Target, a ricin B lectin domain-containing protein from Paniceae (possibly a single domain of it): MPQHIRIFCREDINLSVAVRGSTVVLARTNPADESQHWVQEFSGSGMVTDDEGQRAFALVNKATGLALVNKNLITPSDNNLHVQLAPYFGDVRVDLSMLWTLGAADLGGGFREVRVLRDTTQTLNGLGGNVRDGTVVGIFPSHQESPNAVWNLAPVHVSDAE

Starting design, a 63-residue minibinder: MIIKIGDVTLDIQVLDSDDPDIEKLRLIIRYPQAPDKPIIVDIDDPNNPDNIQDLIDIVEQLL

Modelled complex:
């Protein structure tokens, strides 16, 4: 059963990861806005993990059906830090660019890194810090002490799931 | 067993399980960009051809 979640930023828990047009941003939390809802889909039978044993998963946006991807590893010196969105085909295709893991350490209050599977030194980041509605979400080297770099993947409220 | 495909390294290990009739495989995939951060693919019961096909499908996507 896929888990429906919101992804809150530690720097401002009133901001959650959302799709806005073709861009992934932090947006002020709106429980009715499905562009802020994600399905956490574990790859295959859960056989794929990072080197810390954390299961790989895709994050599929409920409003668009698109998966969160990082294609930035193709050009590591590229200054484009933004994440992207790509079509998700379920268990038919396992695209390395759409796979993430949670950092094993609870960094307090259930906040964890969201790590790029192919290179877990790179993590999901509210780019630039001082986050606000409209802050672009991207990839940045892991800094566990940075509140714009750690996330709470929280289940959608039960009445919302009905 | 170690196999190289281009710059990618596949290390195939047989893992013991609690059931002696069932073996487990661990595939460790190392990319040149992050050799210290391998991807792990574990498969239960490799004698089941469905599980081997799943492994093949996963590996093809990861290469």
């Amino acid at each position: 059963m896929p888990q429906h979640i919101r992804i809150f930023c530690r720097e401002d828990i009133n901001l959650s990861v959302a799709v806005r047009g073709s861009t992934v941003v932090l947006a002020r939390t709106n429980p009715a806005d499905e562009s802020q809802h994600w399905v956490q889909e574990f790859s295959g039978s859960g056989m794929v993990t990072d080197d810390e044993g954390q299961r790989a998963f895709a994050l599929v946006n409920k409003a668009t059906g698109l998966a969160l991807v990082n294609k930035n590893l193709i050009t590591p010196s590229d200054n484009n830090l933004h994440v992207q969105l790509a079509p998700y085909f379920g268990d038919v295709r396992v695209d390395l660019s759409m796979l993430w893991t949670l950092g094993a350490a609870d960094l307090g209050g259930g906040f964890r890194e969201v790590r790029v599977l192919r290179d877990t030194t790179q993590t999901l980041n509210g780019l630039g810090g001082n986050v606000r509605d409209g802050t672009v979400v991207g990839i940045f080297p892991s800094h566990q002490e940075s509140p714009n770099a750690v996330w709470n993947l929280a289940p959608v409220h039960v009445s919302d799931a009905e | 067993m170690i196999i190289k495909i281009g710059d990618v390294t596949l290390d195939i290990q047989v893992l013991d399980s609690d059931d002696p009739d069932i073996e487990k495989l661990r595939l460790i995939i190392r990319y040149p960009q992050a050799p210290d951060k391998p991807i792990i693919v574990d498969i239960d019961d490799p004698n089941n051809p469905d599980n081997i096909q799943d492994l093949i499908d996963i590996v093809e996507q990861l290469l």

The site comprises a target strand (M47, V48, T49), the loop residues flanking it (G44, D50, D51), a stretch from R93 to the helical L96, and a loop from L117 to T121. In the starting design, binder strand 4 pairs with the target backbone, with P38, I40 and D42 hydrogen-bonding to target D51, T49 and M47 respectively. Binder helix 1 lies against target M47, V94 and L96, while the binder loop carrying Y31, A34 and K37 reaches target R118, D119 and T121.

Structures and outcomes alike are computed, so each verdict comes from a modelled interface and not from an assay. Each mutant is compared with the reference, the best design up to that point, and all substitutions are in the binder.

## Mutant 1: Q61V

Q61V, in helix 1, is predicted to bind about as tightly as the starting design. Glutamine hydrogen-bonds to the backbone of target V94, whereas valine rests against target V94 and D95. The added packing may offset the lost bond. The starting design remains the reference.

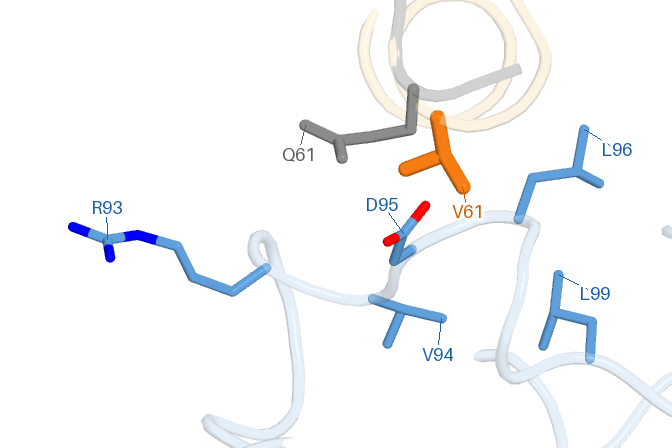
Q61V beside target V94 and D95, with the old side chain in gray, the new one in orange and target residues in blue. The close-ups each come from a single predicted structure, whose polar contacts are dashed; the text counts only contacts that most of the models share.

## Mutant 2: D54V

With D54V, in helix 1, the design is predicted to bind far more tightly and becomes the reference. Aspartate only grazes target M47, but valine packs against both M47 and V94, a nonpolar patch that probably suits it better than a charge. Binder N51 and D57 also gain contact with target M47 and R93 respectively, while binder K37 trades its salt bridge to target D51 for simple packing.

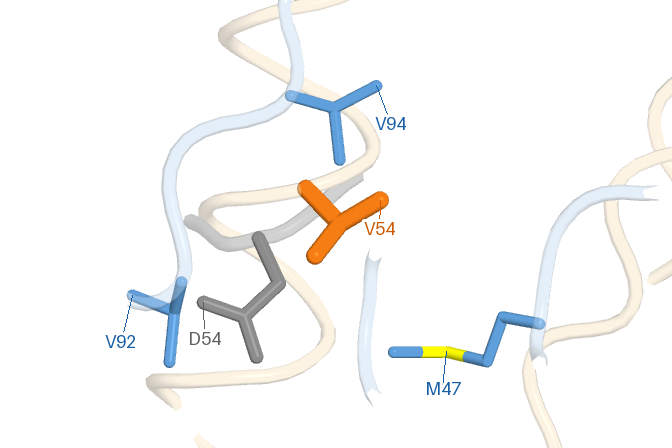
D54V near target M47, V92 and V94, with the old binder laid onto the new pose.

## Mutant 3: Q61K

Q61K is predicted to bind more weakly and is dropped. In this reference, glutamine hydrogen-bonds to the backbone of target V94 and L96 and touches D95. Lysine keeps only the D95 contact, and binder N51 and V54 lose their packing against target M47. An amide can both donate and accept hydrogen bonds, which may suit this stretch of backbone better than a charged amine.

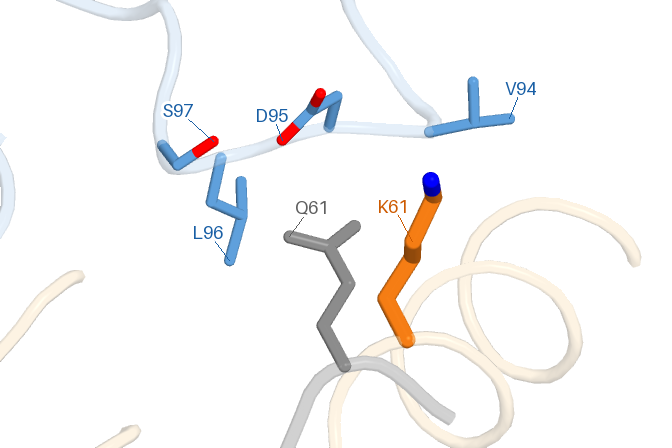
Q61K beside target V94, D95, L96 and S97.

## Mutant 4: I29R+D42Y

The pair I29R+D42Y is predicted to bind far more weakly, and neither substitution is kept. On strand 3, I29 lightly touches target L96, while arginine finds no stable partner. On strand 4, the backbone bond from position 42 moves from target M47 to T49, and the tyrosine lies against target T49, D50 and D51.

The pose shifts, with binder D44 now pairing with target M47, and binder Y31, A34 and K37 losing contacts. This suggests a slipped strand register, though this mutant cannot show which substitution causes it.

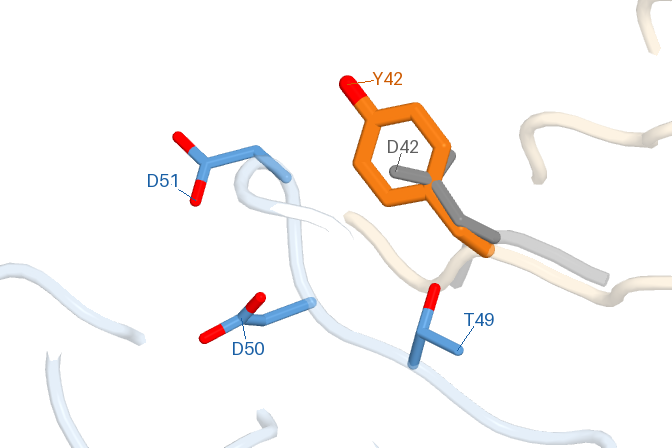
D42Y near target T49, D50 and D51, with the old binder laid onto the new pose.

## Mutant 5: K37H

K37H, in the loop before strand 4, is predicted to bind more tightly and joins D54V in the reference. Lysine at this stage merely rests against target D51. Histidine keeps that contact and adds a hydrogen bond, plausibly because its shorter, stiffer side chain holds a donor near the carboxylate.

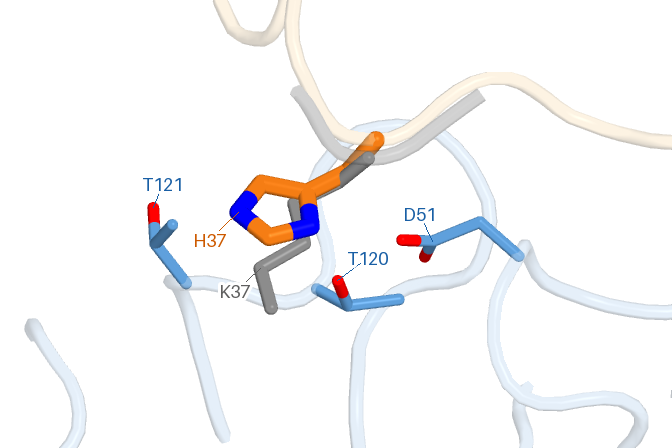
K37H beside target D51, T120 and T121.

## Mutant 6: D42K

Predicted binding is essentially unchanged by D42K, so the reference stands. Both residues make the same backbone hydrogen bond to target M47, and binder Y31 picks up a contact with target L73. Tolerance of a charge reversal suggests that position 42 works mainly through its backbone.

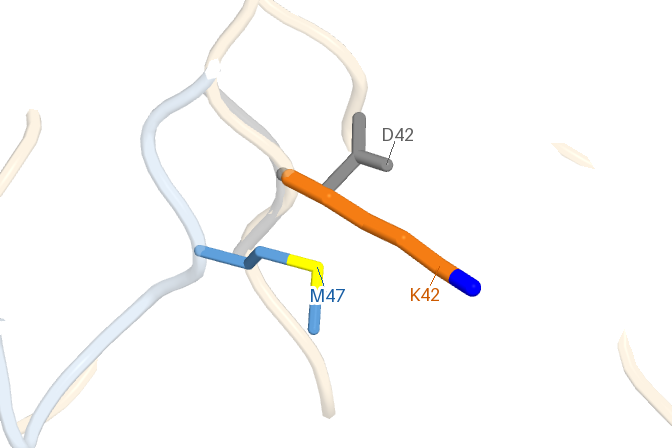
D42K beside target M47.

## Mutant 7: P38R

The strand 4 substitution P38R is predicted to bind far more weakly and is set aside. Arginine still contacts target D51 and even forms a salt bridge with it, but its hydrogen bond no longer joins backbone to backbone. Neighbouring binder H37 lets go of target D51 and bonds to T120 instead. Proline may fix a local shape that supports both the strand pairing and the histidine.

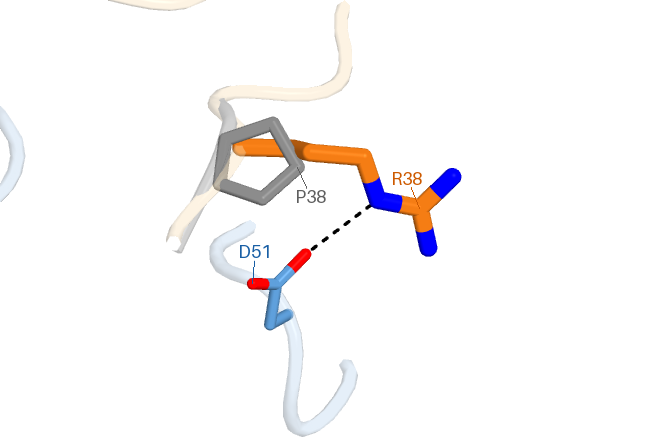
P38R beside target D51.

## Mutant 8: V54Y+Q61L

With V54Y+Q61L, both in helix 1, the design is predicted to bind far more weakly, and the reference is retained. Tyrosine leaves valine's contact with target V94 for M47 and R93. Leucine touches target R93 and V94 but cannot make glutamine's side-chain hydrogen bonds, and binder D57 loses contact with target R93. Excess bulk at 54, lost polar bonds at 61, or both could be responsible.

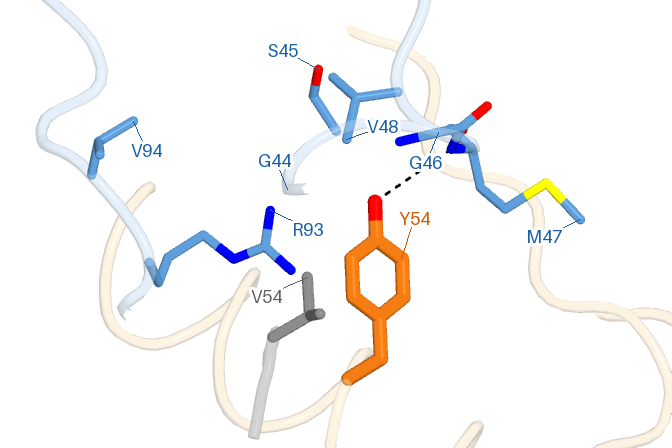
V54Y among target G44, M47, R93 and V94.

## Mutant 9: Q33V

Q33V, in the binder loop, leaves predicted binding about the same and is not carried forward. Glutamine touches target L73 and hydrogen-bonds to its backbone. Valine gives up the bond but contacts both L73 and target D119, apparently an even exchange.

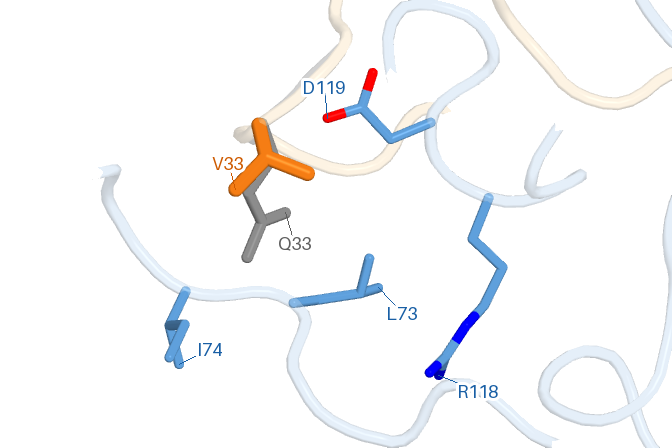
Q33V near target L73, I74, R118 and D119.

## Mutant 10: H37Y+D50L

H37Y+D50L is predicted to bind more weakly and is discarded. Tyrosine lies against target D51 and T121 without histidine's hydrogen bond to D51. Binder position 50, in helix 1, has no lasting target contact as either residue. Elsewhere, gains and losses are mixed, with binder I39, for example, exchanging target R118 for L96. The missing hydrogen bond is a plausible cause, but an effect of D50L cannot be excluded.

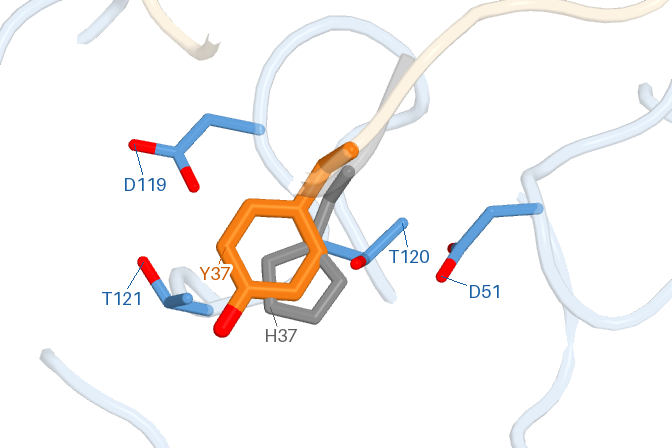
H37Y near target D51, D119, T120 and T121.

## Mutant 11: L27V+I58V

The design carrying L27V+I58V is predicted to bind more tightly, and both substitutions enter the reference. Position 27, on strand 3, makes no consistent target contact before or after. In helix 1, I58 only brushes target V94 and L96, whereas valine packs against both.

Binder Y31 and Q61 gain hydrogen bonds with target R118, and binder V54 reaches target G44, although binder I39, V41 and Q61 each lose some packing. The smaller side chains may let the helix settle more closely, but neither can be credited alone.

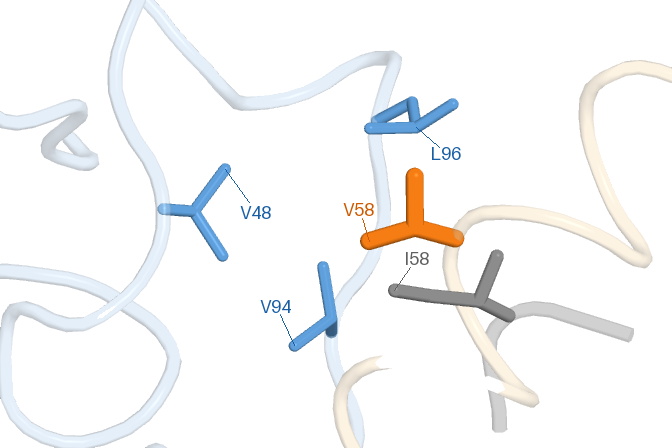
I58V beside target V48, V94 and L96.

## Mutant 12: V58I+L62M

V58I+L62M, in helix 1, is predicted to bind more weakly, so V58 and L62 stay. Isoleucine keeps target V94 but contacts V48 in place of L96. Methionine keeps leucine's contact with target L96 and loses the one with R118. Both changes appear to loosen the fit around these target residues, and their effects cannot be separated.

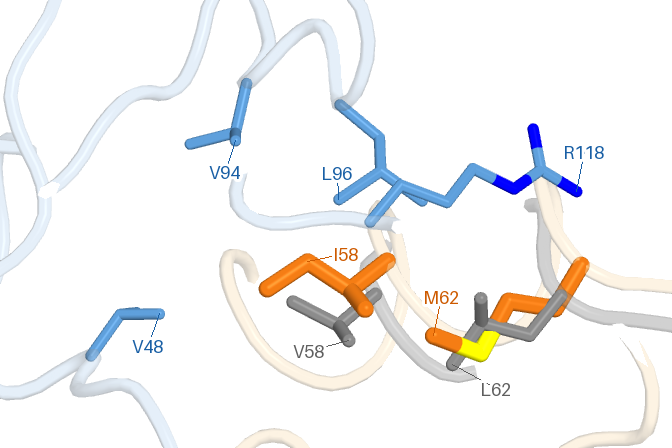
V58I+L62M near target V48, V94, L96 and R118.

## Mutant 13: D42Y

On its own, D42Y is predicted to bind about as tightly as the reference, which is unchanged. Tyrosine preserves the backbone bond to target M47 and adds packing against M47 and T49, while binder N51 and V54 lose contact with target M47. This points to I29R, or the combination, as the problem in mutant 4, although the reference has changed since then.

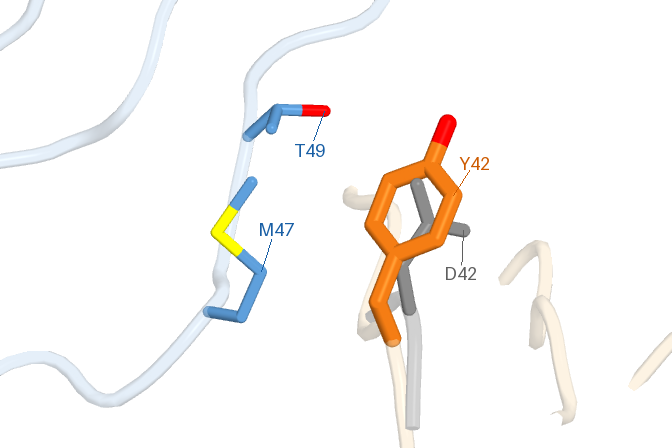
D42Y beside target M47 and T49.

## Mutant 14: D36N

D36N makes no appreciable difference to predicted binding and is not adopted. Either residue at this loop position only skims target D51, so there is probably little repulsion for a neutral amide to relieve.

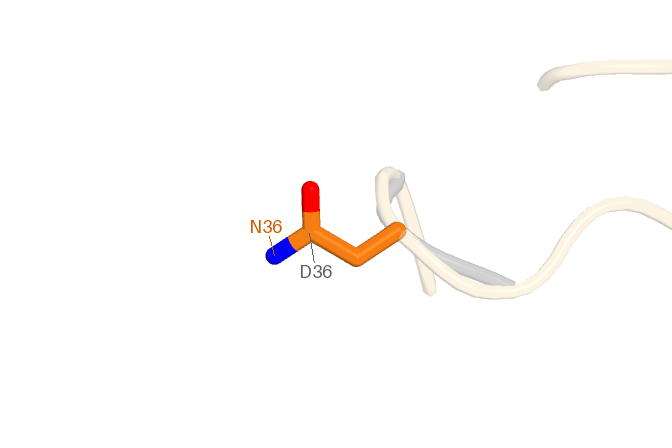
D36N, with no target residue close enough to be drawn.

## Mutant 15: I43N

With I43N, on strand 4, the binder is predicted to bind far more weakly, and I43 stays. Isoleucine has only a marginal contact with target M47, and asparagine has none that persists. Yet the pose shifts, binder V54 leaves target G44, and binder D57 loses its hydrogen bond to the backbone of target V94. The direct contact is too slight to explain this, so I43 may support the binder's own fold.

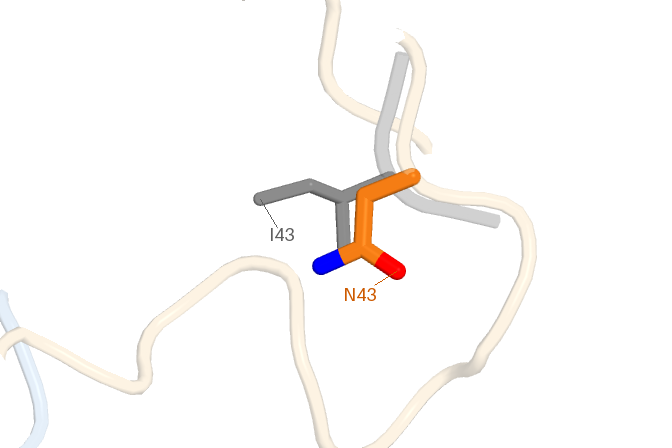
I43N, with the old binder laid onto the new pose and no target residue close enough to be drawn.

## Mutant 16: V41R

V41R, also on strand 4, is predicted to bind far more weakly and is rejected. Valine lightly touches target M47 and V48. The mutant cannot be placed reliably on the target, so its contacts are unknown. A long, charged side chain probably fits poorly in these nonpolar surroundings.

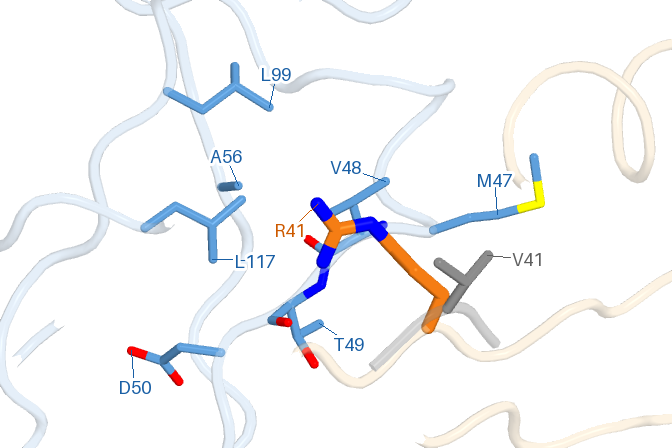
V41R laid onto the earlier design's pose, near target M47, V48, T49 and L117.

## The best design

The best design is the start with L27V+K37H+D54V+I58V. It is predicted to bind far more tightly than the start, and its interface is modelled with confidence.

Final sequence: MIIKIGDVTLDIQVLDSDDPDIEKLRVIIRYPQAPDHPIIVDIDDPNNPDNIQVLIDVVEQLL

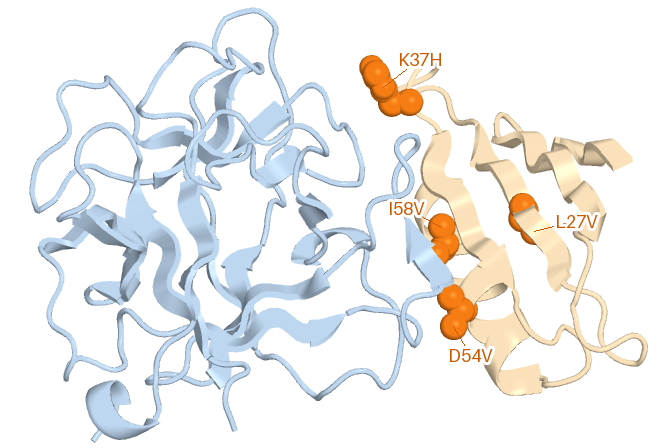
The whole final complex, with the target in pale blue, the binder in pale orange and the side chains that differ from the start as orange spheres.

## What this target wants from a binder

The predictions favor a strand paired in register with target M47, T49 and D51 through binder positions 42, 40 and 38. Proline is preferred to arginine at 38, while 42 accepts aspartate, lysine or tyrosine. At 37 they favor histidine, which hydrogen-bonds to target D51. Loop positions 33 and 36 tolerate the substitutions tried.

On the helix, they favor compact nonpolar side chains facing target M47, V94 and L96. The clearest case is binder V54, while V58 (with V27) and L62 are supported only by paired substitutions. Polar contacts border this patch: binder D57 and E60 form salt bridges with target R93, and binder Q61 bonds to the target backbone, though valine does about as well there in the starting design.

The predictions argue against arginine at binder 38 or 41, asparagine at 43 and lysine at 61, and against the pairs I29R+D42Y, V54Y+Q61L, H37Y+D50L and V58I+L62M. They favor keeping 41 and 43, and probably 29, nonpolar even though these residues hardly touch the target.